# Shaping a minibinder against a DsrE family protein

A phenylalanine, flanked by a glutamate and a proline, stands in a loop at one side of this binding site. Beside it lie two helical stretches that offer alanines, leucines and serines, with acidic side chains around the rim. The target is a DsrE family protein from a Myxococcales bacterium, possibly a single domain of it, and the binder is a 66-residue miniprotein.

Target sequence: MQEPELQIVLLSGPEDIQRATFGMASALAAASSGITVAVVLSMRGAYWAAPHASQGTSVPEFPTVETLMHELHALDVPILACSSCVDNYCPSPVNGDGLRTLRSGVERVGLGLVAIRMASARTIVC

Starting binder: MSEEERRRRRRRRRGRQLIFVLAREGGELVWRFIRAASLEEALAELRRQGITDPRAEEKVRRAFSQ

This is the structural model for those sequences.
């Protein structure tokens, strides 16, 4: 991906469904308006990198986080997951190669790239 | 898809709002995404997607009102 205008770093998992929903919905709204967006899943937010990341309570009038992620992928918005955070917070099975299975369209990223983008792109942490 | 094509798509989306509406498909409610820069465009998008629920139209009208 080229340089994003907006980087959404999502630290919230299902334990803070309002922040998680806001982050994903805001990313989708910005992309829908033509802004170049990247989403980064870090800390508990790496939960959403699982292929089937269910949630309990939903935010009224908003789709689920999984539904929002599906639409972001359809718009070619990159969704990147911090590698070490996946190992610790993503509830997906470990494959024979030792790596957790990720949701289609989510790629692993190192903190170095994320940090560089924090210095050069507007970054929102949720 | 190429980076040039991605840039063209983003330019076509400039200035659009995103509205979440529920639509009935096969007896189930499914979320649909309306992207539009004006009420006229939003109503056309509802028609293009086959969304006839009057609550969806009402929501779209509210999104473009003051």
């Amino acid at each position: 991906m080229q340089e994003p205008e907006l980087q959404i770093v999502l630290l919230s998992g299902p334990e803070d469904i309002q922040r998680a929903t806001f982050g994903m919905a805001s990313a989708l709204a910005a992309a829908s308006s033509g802004i170049t967006v990247a989403v980064v899943l870090s800390m508990r937010g790496a939960y959403w990198a699982a292929p089937h990341a269910s949630q309990g309570t939903s935010v009224p009038e908003f789709p689920t986080v999984e539904t929002l992620m599906h639409e972001l992928h359809a718009l070619d918005v990159p969704i990147l997951a911090c590698s070490s955070c996946v190992d610790n917070y993503c509830p997906s099975p470990v494959n024979g190669d030792g790596l957790r299975t990720l949701r289609s369209g989510v790629e692993r990223v190192g903190l170095g790239l994320v940090a560089i983008r924090m210095a050069s792109a507007r970054t929102i942490v949720c | 898809m190429s980076e040039e094509e991605r840039r063209r798509r983003r330019r076509r989306r400039r200035g659009r709002q995103l509205i979440f509406v529920l639509a009935r498909e096969g007896g189930e409610l499914v979320w649909r995404f309306i992207r539009a820069a004006s009420l006229e465009e939003a109503l056309a998008e509802l028609r293009r997607q086959g969304i006839t629920d009057p609550r969806a139209e009402e929501k779209v009208r509210r999104a473009f009102s003051q």

All structures and effects described here come from calculations on the interface, and none has been measured in an experiment.

In the starting model, two binder strands lie across the site, while the first helix and the loop after it run along the target's Ala31, Ser32 and Ser33. Each mutant is made from the current lead, the best design up to that point, and is compared with it.

## 1. What does Phe33Pro do in the binder's second strand?

The predicted effect is negative. Phe33 rests against the target's Leu28, Pro63, Thr67 and Glu71, bridging both helical stretches and the loop. With proline, the binder can no longer be placed reliably. Proline has much less reach and lacks the backbone NH that strands use for pairing, so it may harm both the contact and the sheet.

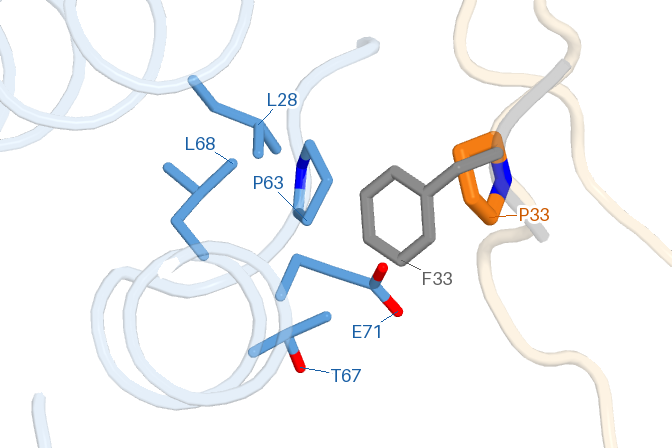
Phe33Pro near target Leu28, Pro63, Thr67 and Glu71, with the old side chain in gray, the new one in orange and target residues in blue. Each close-up shows one of several predicted models, with close polar atoms joined by dashes; some don't hold up in repeat predictions, and the text doesn't count them.

## 2. How does Phe20His fare in the first strand?

This change has a negative predicted effect. The binder's Phe20 nestles among target Ala25, Phe62, Pro63 and Leu68, and the histidine mutant has no dependable bound model. Histidine keeps a flat ring, but a smaller and more polar one, which probably suits these nonpolar neighbors poorly.

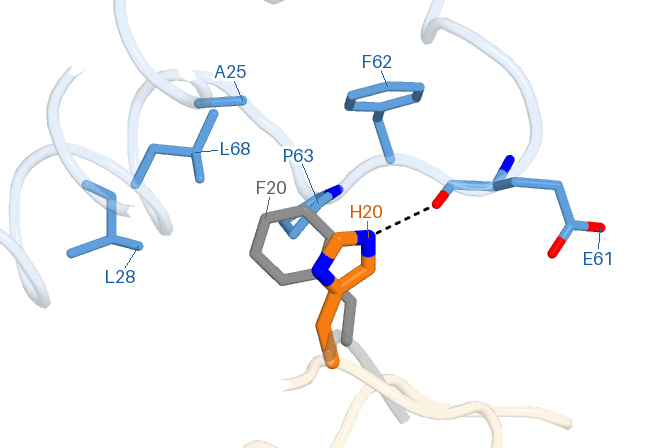
Phe20His with target Ala25, Phe62, Pro63 and Leu68.

## 3. What follows from Glu3Asn and Arg6His in the first helix?

Together they are predicted to be about neutral, so the starting design remains the current lead. Binder position 3 makes no lasting contact as either glutamate or asparagine. Arg6 only grazes the target's Asp76, and histidine gives that up. In this design, the start of the helix seems to contribute little.

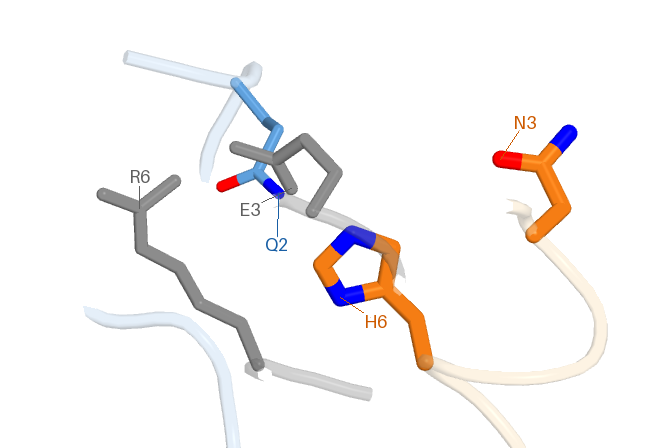
Glu3Asn and Arg6His near target Gln2, with the old binder laid onto the new pose.

## 4. What happens with Arg35Lys in the second strand?

The prediction is for a negative effect. The binder's Arg35 hydrogen-bonds to target Ser32, forms a salt bridge with Glu71 and lies against Leu75. With lysine, the position of the binder becomes uncertain. Charge alone is apparently not enough: arginine's broad guanidinium group can serve several partners at once, which is harder for lysine's single amino group.

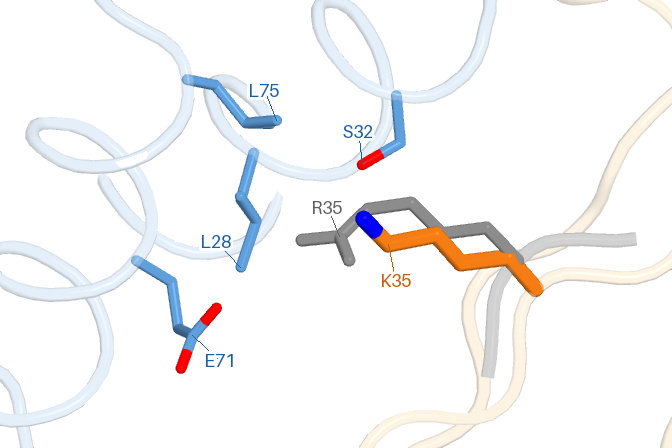
Arg35Lys with target Ser32, Glu71 and Leu75.

## 5. How do Glu3Leu and Arg35Glu act together?

Their combined predicted effect is negative, and no trustworthy complex emerges. The binder's Glu3 has no stable contact to lose, whereas the change at its position 35 puts an acid where arginine pairs with target Glu71. Repulsion is a plausible cause, though this mutant does not separate the two changes.

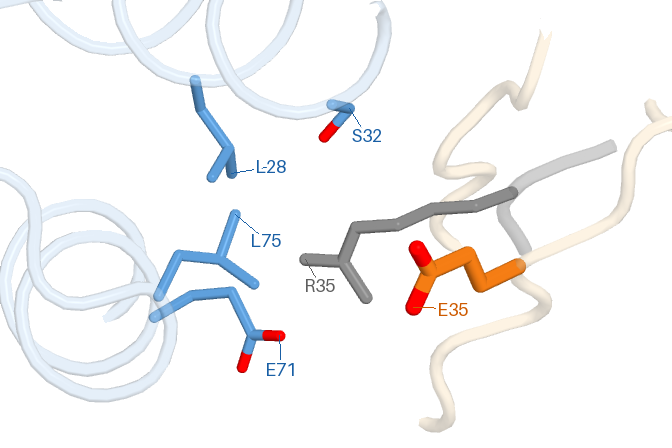
Arg35Glu near target Ser32, Glu71 and Leu75, with the mutant laid onto the earlier design's pose.

## 6. What comes of Met1Asp and Arg16Glu?

A negative effect is predicted for the pair. At the binder's N-terminus, Met1 brushes target Asp76, and in the loop after the first helix, Arg16 makes a backbone hydrogen bond to target Ser33. The mutant cannot be modelled in place with confidence. Glutamate could make the same backbone bond, so the trouble may be extra negative charge near an acidic site, from either change or both.

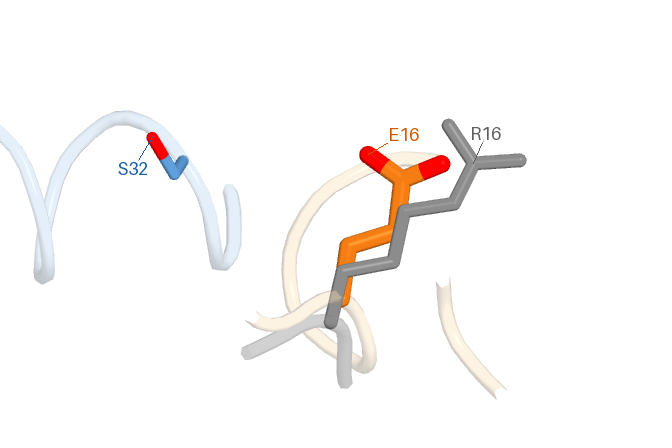
Arg16Glu near target Ser32, with the mutant laid onto the earlier design's pose.

## 7. Where do Glu3Ser and Arg9Glu take the design?

The predicted effect is essentially nil, and the current lead stays. In the binder's first helix, the new Ser3 just reaches target Gln2, while Glu9 loses the faint contact that arginine has with target Asp76. Such marginal contacts seem to matter little at this stage, even when a charge is reversed.

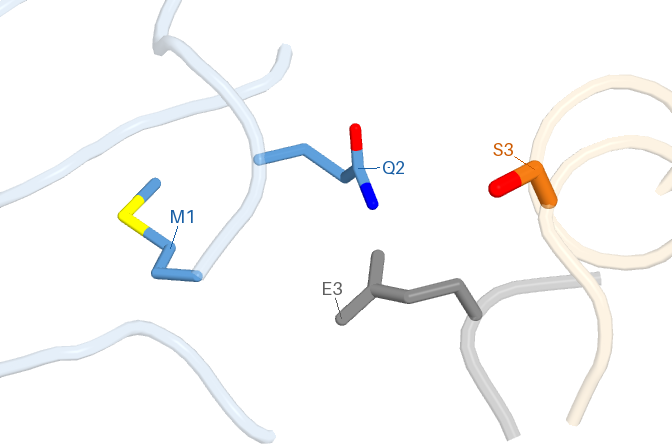
Glu3Ser beside target Met1 and Gln2.

## 8. What does Arg13Leu do at the end of the first helix?

The predicted effect is strongly positive, and this mutant becomes the current lead. The binder's Arg13 touches target Ser32 and hydrogen-bonds to the backbone of Ala31. Leucine keeps the Ser32 contact but gives up the bond.

The gains appear nearby. Binder Arg9 now lies against target Leu75 and bonds to its backbone, and binder Leu18 reaches target Ser32. A compact nonpolar side chain may let the helix settle more snugly, which would be worth more than the lost hydrogen bond.

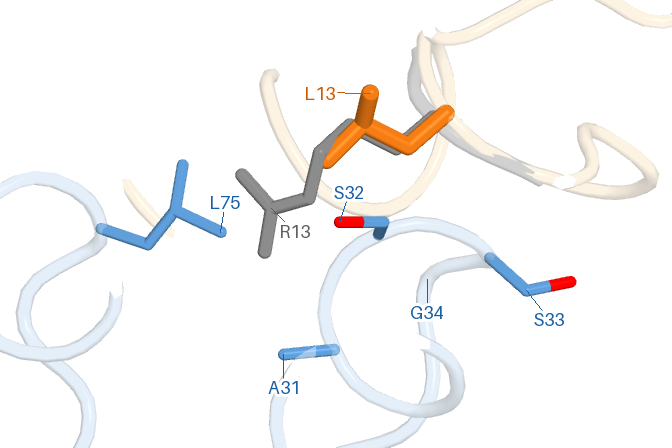
Arg13Leu with target Ala31, Ser32, Ser33, Gly34 and Leu75.

## 9. How does Arg9Gln fare in that same helix?

Here the predicted effect is negative. In the current lead, Arg9 has a salt bridge to target Asp76 as well as its bond to the Leu75 backbone. Glutamine still touches Leu75 but makes neither polar link. New contacts from binder Met1 to target Asp76 and from binder Arg35 to target Glu71 apparently do not make up the loss.

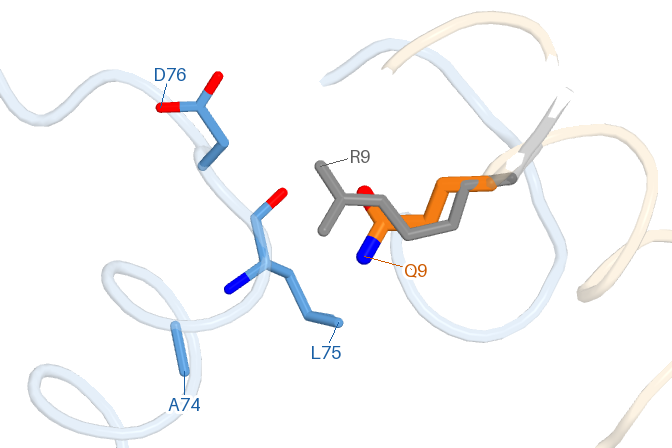
Arg9Gln with target Ala74, Leu75 and Asp76.

## 10. What is the result of Phe33Val in the second strand?

It is strongly negative in the prediction, with no reliable placement of the binder. Valine is nonpolar and well suited to strands, but it is probably too short to span target Leu28, Pro63, Thr67 and Glu71 as phenylalanine does. Taken with the proline mutant, this suggests that the position needs the breadth of an aromatic ring.

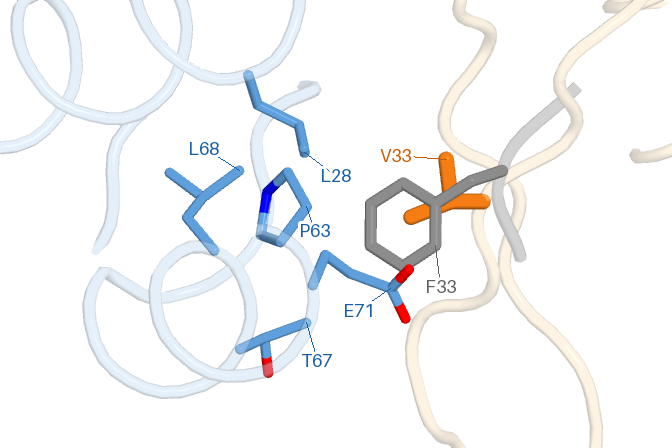
Phe33Val among target Leu28, Pro63, Thr67, Leu68 and Glu71.

## 11. What happens with Phe20Trp in the first strand?

A positive predicted effect makes this mutant the current lead. Tryptophan keeps the contacts with target Ala25, Phe62 and Pro63, lets go of Leu68 and adds a hydrogen bond to the backbone of Glu61. Elsewhere, binder Trp31 gains contact with target Thr67, while binder Lys59 loses its salt bridge to Glu61.

The indole seems to offer broad nonpolar cover and a well-placed NH together. Histidine also has a ring NH, so its poorer showing suggests that size and nonpolar surface come first.

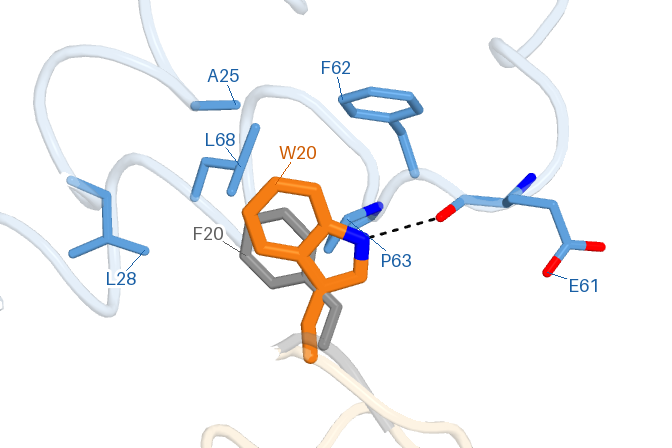
Phe20Trp with target Ala25, Glu61, Phe62, Pro63 and Leu68.

## 12. How does Arg10Tyr play out in the first helix?

The change carries a large negative predicted effect. Both side chains lie against target Gly34, and binder Phe33 even gains a contact with target Leu68. The contacts do not explain this result.

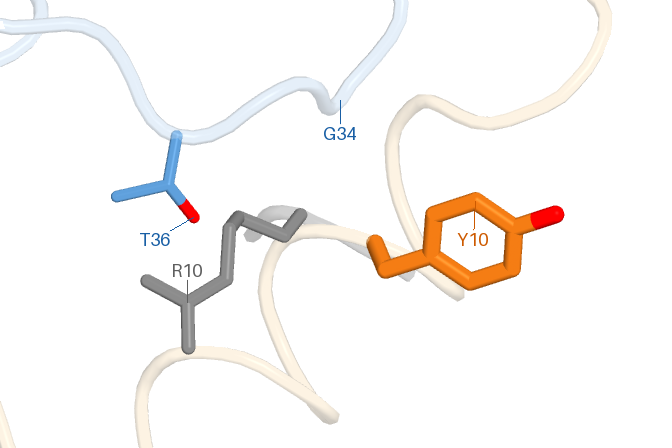
Arg10Tyr beside target Gly34 and Thr36.

## 13. What do Leu18Phe and Lys59His do together?

The pair is predicted to have a strongly negative effect. Leu18, in the binder's first strand, fits against target Leu28, Ala29 and Ser32, while Lys59, in its third helix, only skims target Glu61. With both changed, the bound arrangement is in doubt. A rigid ring may be too bulky so close to the target helix, but this mutant cannot assign the loss to either change.

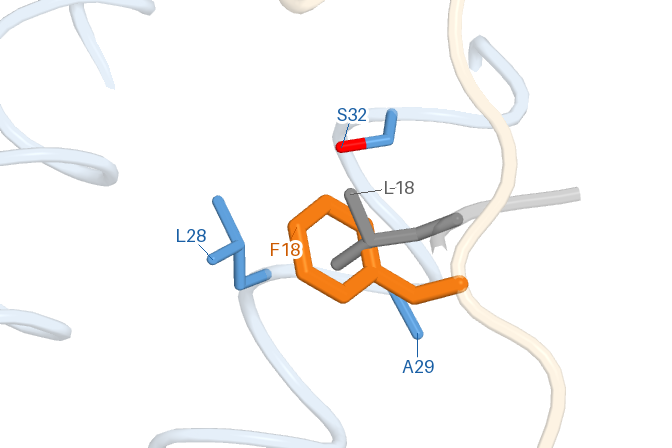
Leu18Phe against target Leu28, Ala29 and Ser32.

## 14. What comes of pairing Arg9Gln with Arg16Lys?

The predicted effect is positive, and the current lead takes on both changes. This time binder Gln9 keeps both the contact with target Leu75 and the bond to its backbone. It loses the salt bridge to target Asp76, but binder Arg6 forms one instead, and binder Met1 settles against Asp76 too. In the loop, Lys16 preserves the backbone bond to target Ser33. Binder Trp31 loses touch with target Thr67.

Arg9Gln alone is unfavorable in mutant 9, where the binder has Arg16 and Phe20. Its value therefore seems to depend on context, and neither change can take sole credit here.

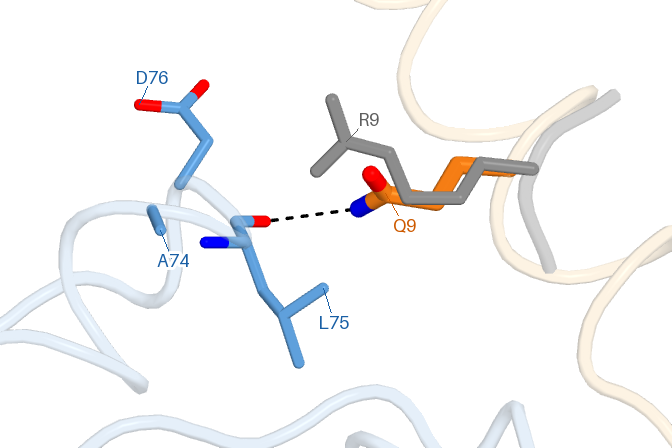
Arg9Gln with target Ala74, Leu75 and Asp76.

## 15. How does Leu13Val fare at the end of the first helix?

Its predicted effect is large and negative. Leucine sits firmly on target Ser32, whereas valine makes only glancing contact from Ala31 to Gly34. Farther along the helix, binder Met1 and Arg6 lose target Asp76, and binder Gln9 loses its bond to the Leu75 backbone. Valine is shorter and less comfortable in a helix, so leucine's advantage probably lies in shape as well as nonpolar character.

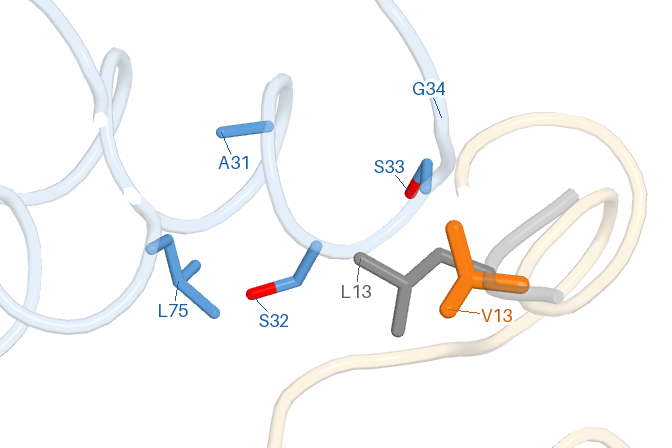
Leu13Val with target Ala31, Ser32, Ser33, Gly34 and Leu75.

## 16. What follows from Lys16Arg and Arg35Leu?

The outcome is a strongly negative predicted effect, and the binder has no dependable placement. The loop change restores an arginine that makes the same backbone bond to target Ser33 in earlier designs. In the strand, leucine can reproduce neither the hydrogen bond to target Ser32 nor the salt bridge to Glu71. That looks the likelier cause, although the two changes are not separated.

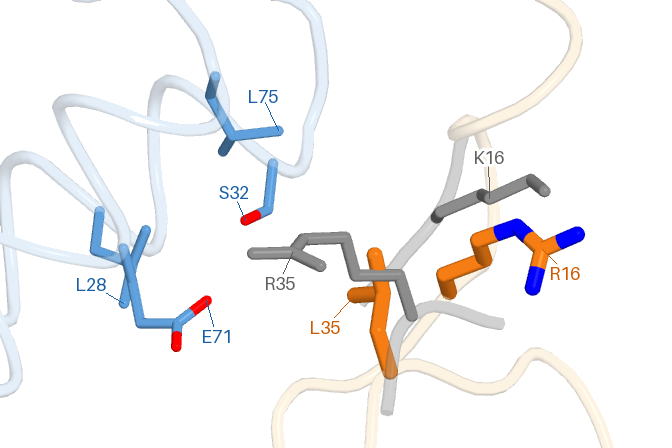
Arg35Leu and Lys16Arg, with target Leu28, Ser32, Glu71 and Leu75.

## 17. What does Lys59His do by itself in the third helix?

On its own it has a negative predicted effect. The binder's lysine only just meets target Glu61, and histidine makes no lasting contact. Losing a nearby positive charge may weaken the attraction to that glutamate, though so faint a contact is thin evidence.

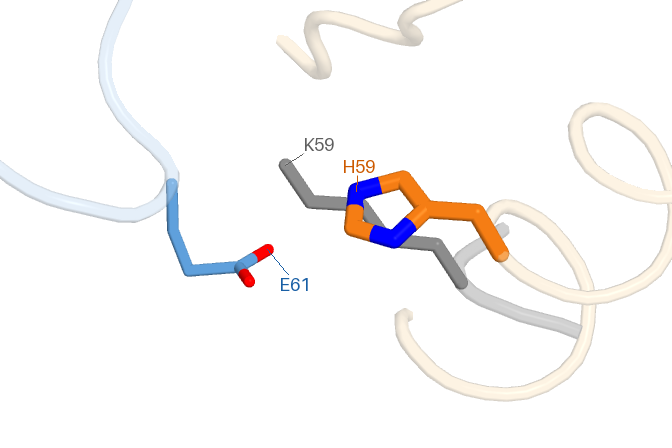
Lys59His near target Glu61.

## What this target wants from a binder

The best design overall is mutant 14, which carries Arg9Gln, Arg13Leu, Arg16Lys and Phe20Trp. Its interface is modelled with confidence, and its predicted improvement over the start is large.

Final binder: MSEEERRRQRRRLRGKQLIWVLAREGGELVWRFIRAASLEEALAELRRQGITDPRAEEKVRRAFSQ

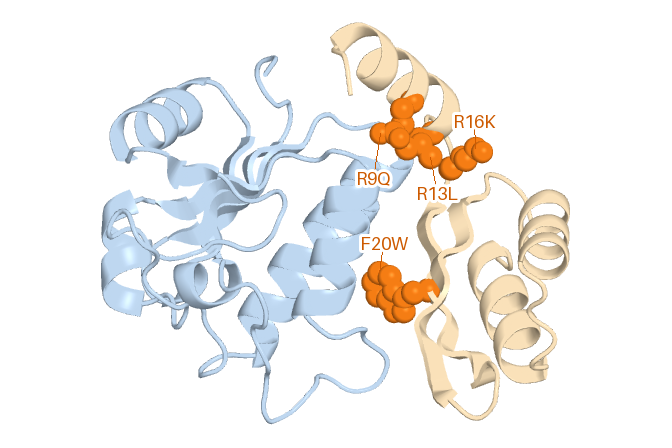
The final complex, with the target in pale blue, the binder in pale orange and the side chains that differ from the start as orange spheres.

The predictions favor broad aromatic side chains on the binder's strands. Tryptophan at position 20 covers target Ala25, Phe62 and Pro63 and bonds to the Glu61 backbone, while phenylalanine at 33 reaches from target Leu28 to Glu71. Binder Trp31 adds cover over the loop, though no mutant tests it.

Around target Ser32, the models prefer leucine at binder position 13 and arginine at 35, which also pairs with target Glu71. Leucine at 18 completes this patch, although it is only replaced alongside another change.

At the rim, the favored design uses polar links: binder Gln9 to the target's Leu75 backbone, Arg6 to Asp76, Arg10 to Thr36, Arg14 to the Gly34 backbone and Lys16, through its backbone, to Ser33. Keeping a lysine near target Glu61 is also preferred.

The predictions argue against smaller side chains at binder positions 20 and 33, valine at 13, tyrosine at 10, histidine at 59 and replacing Arg35, even with lysine. Rim changes are best judged in context, since the same one can belong to a poorer design in one setting and a better design in another.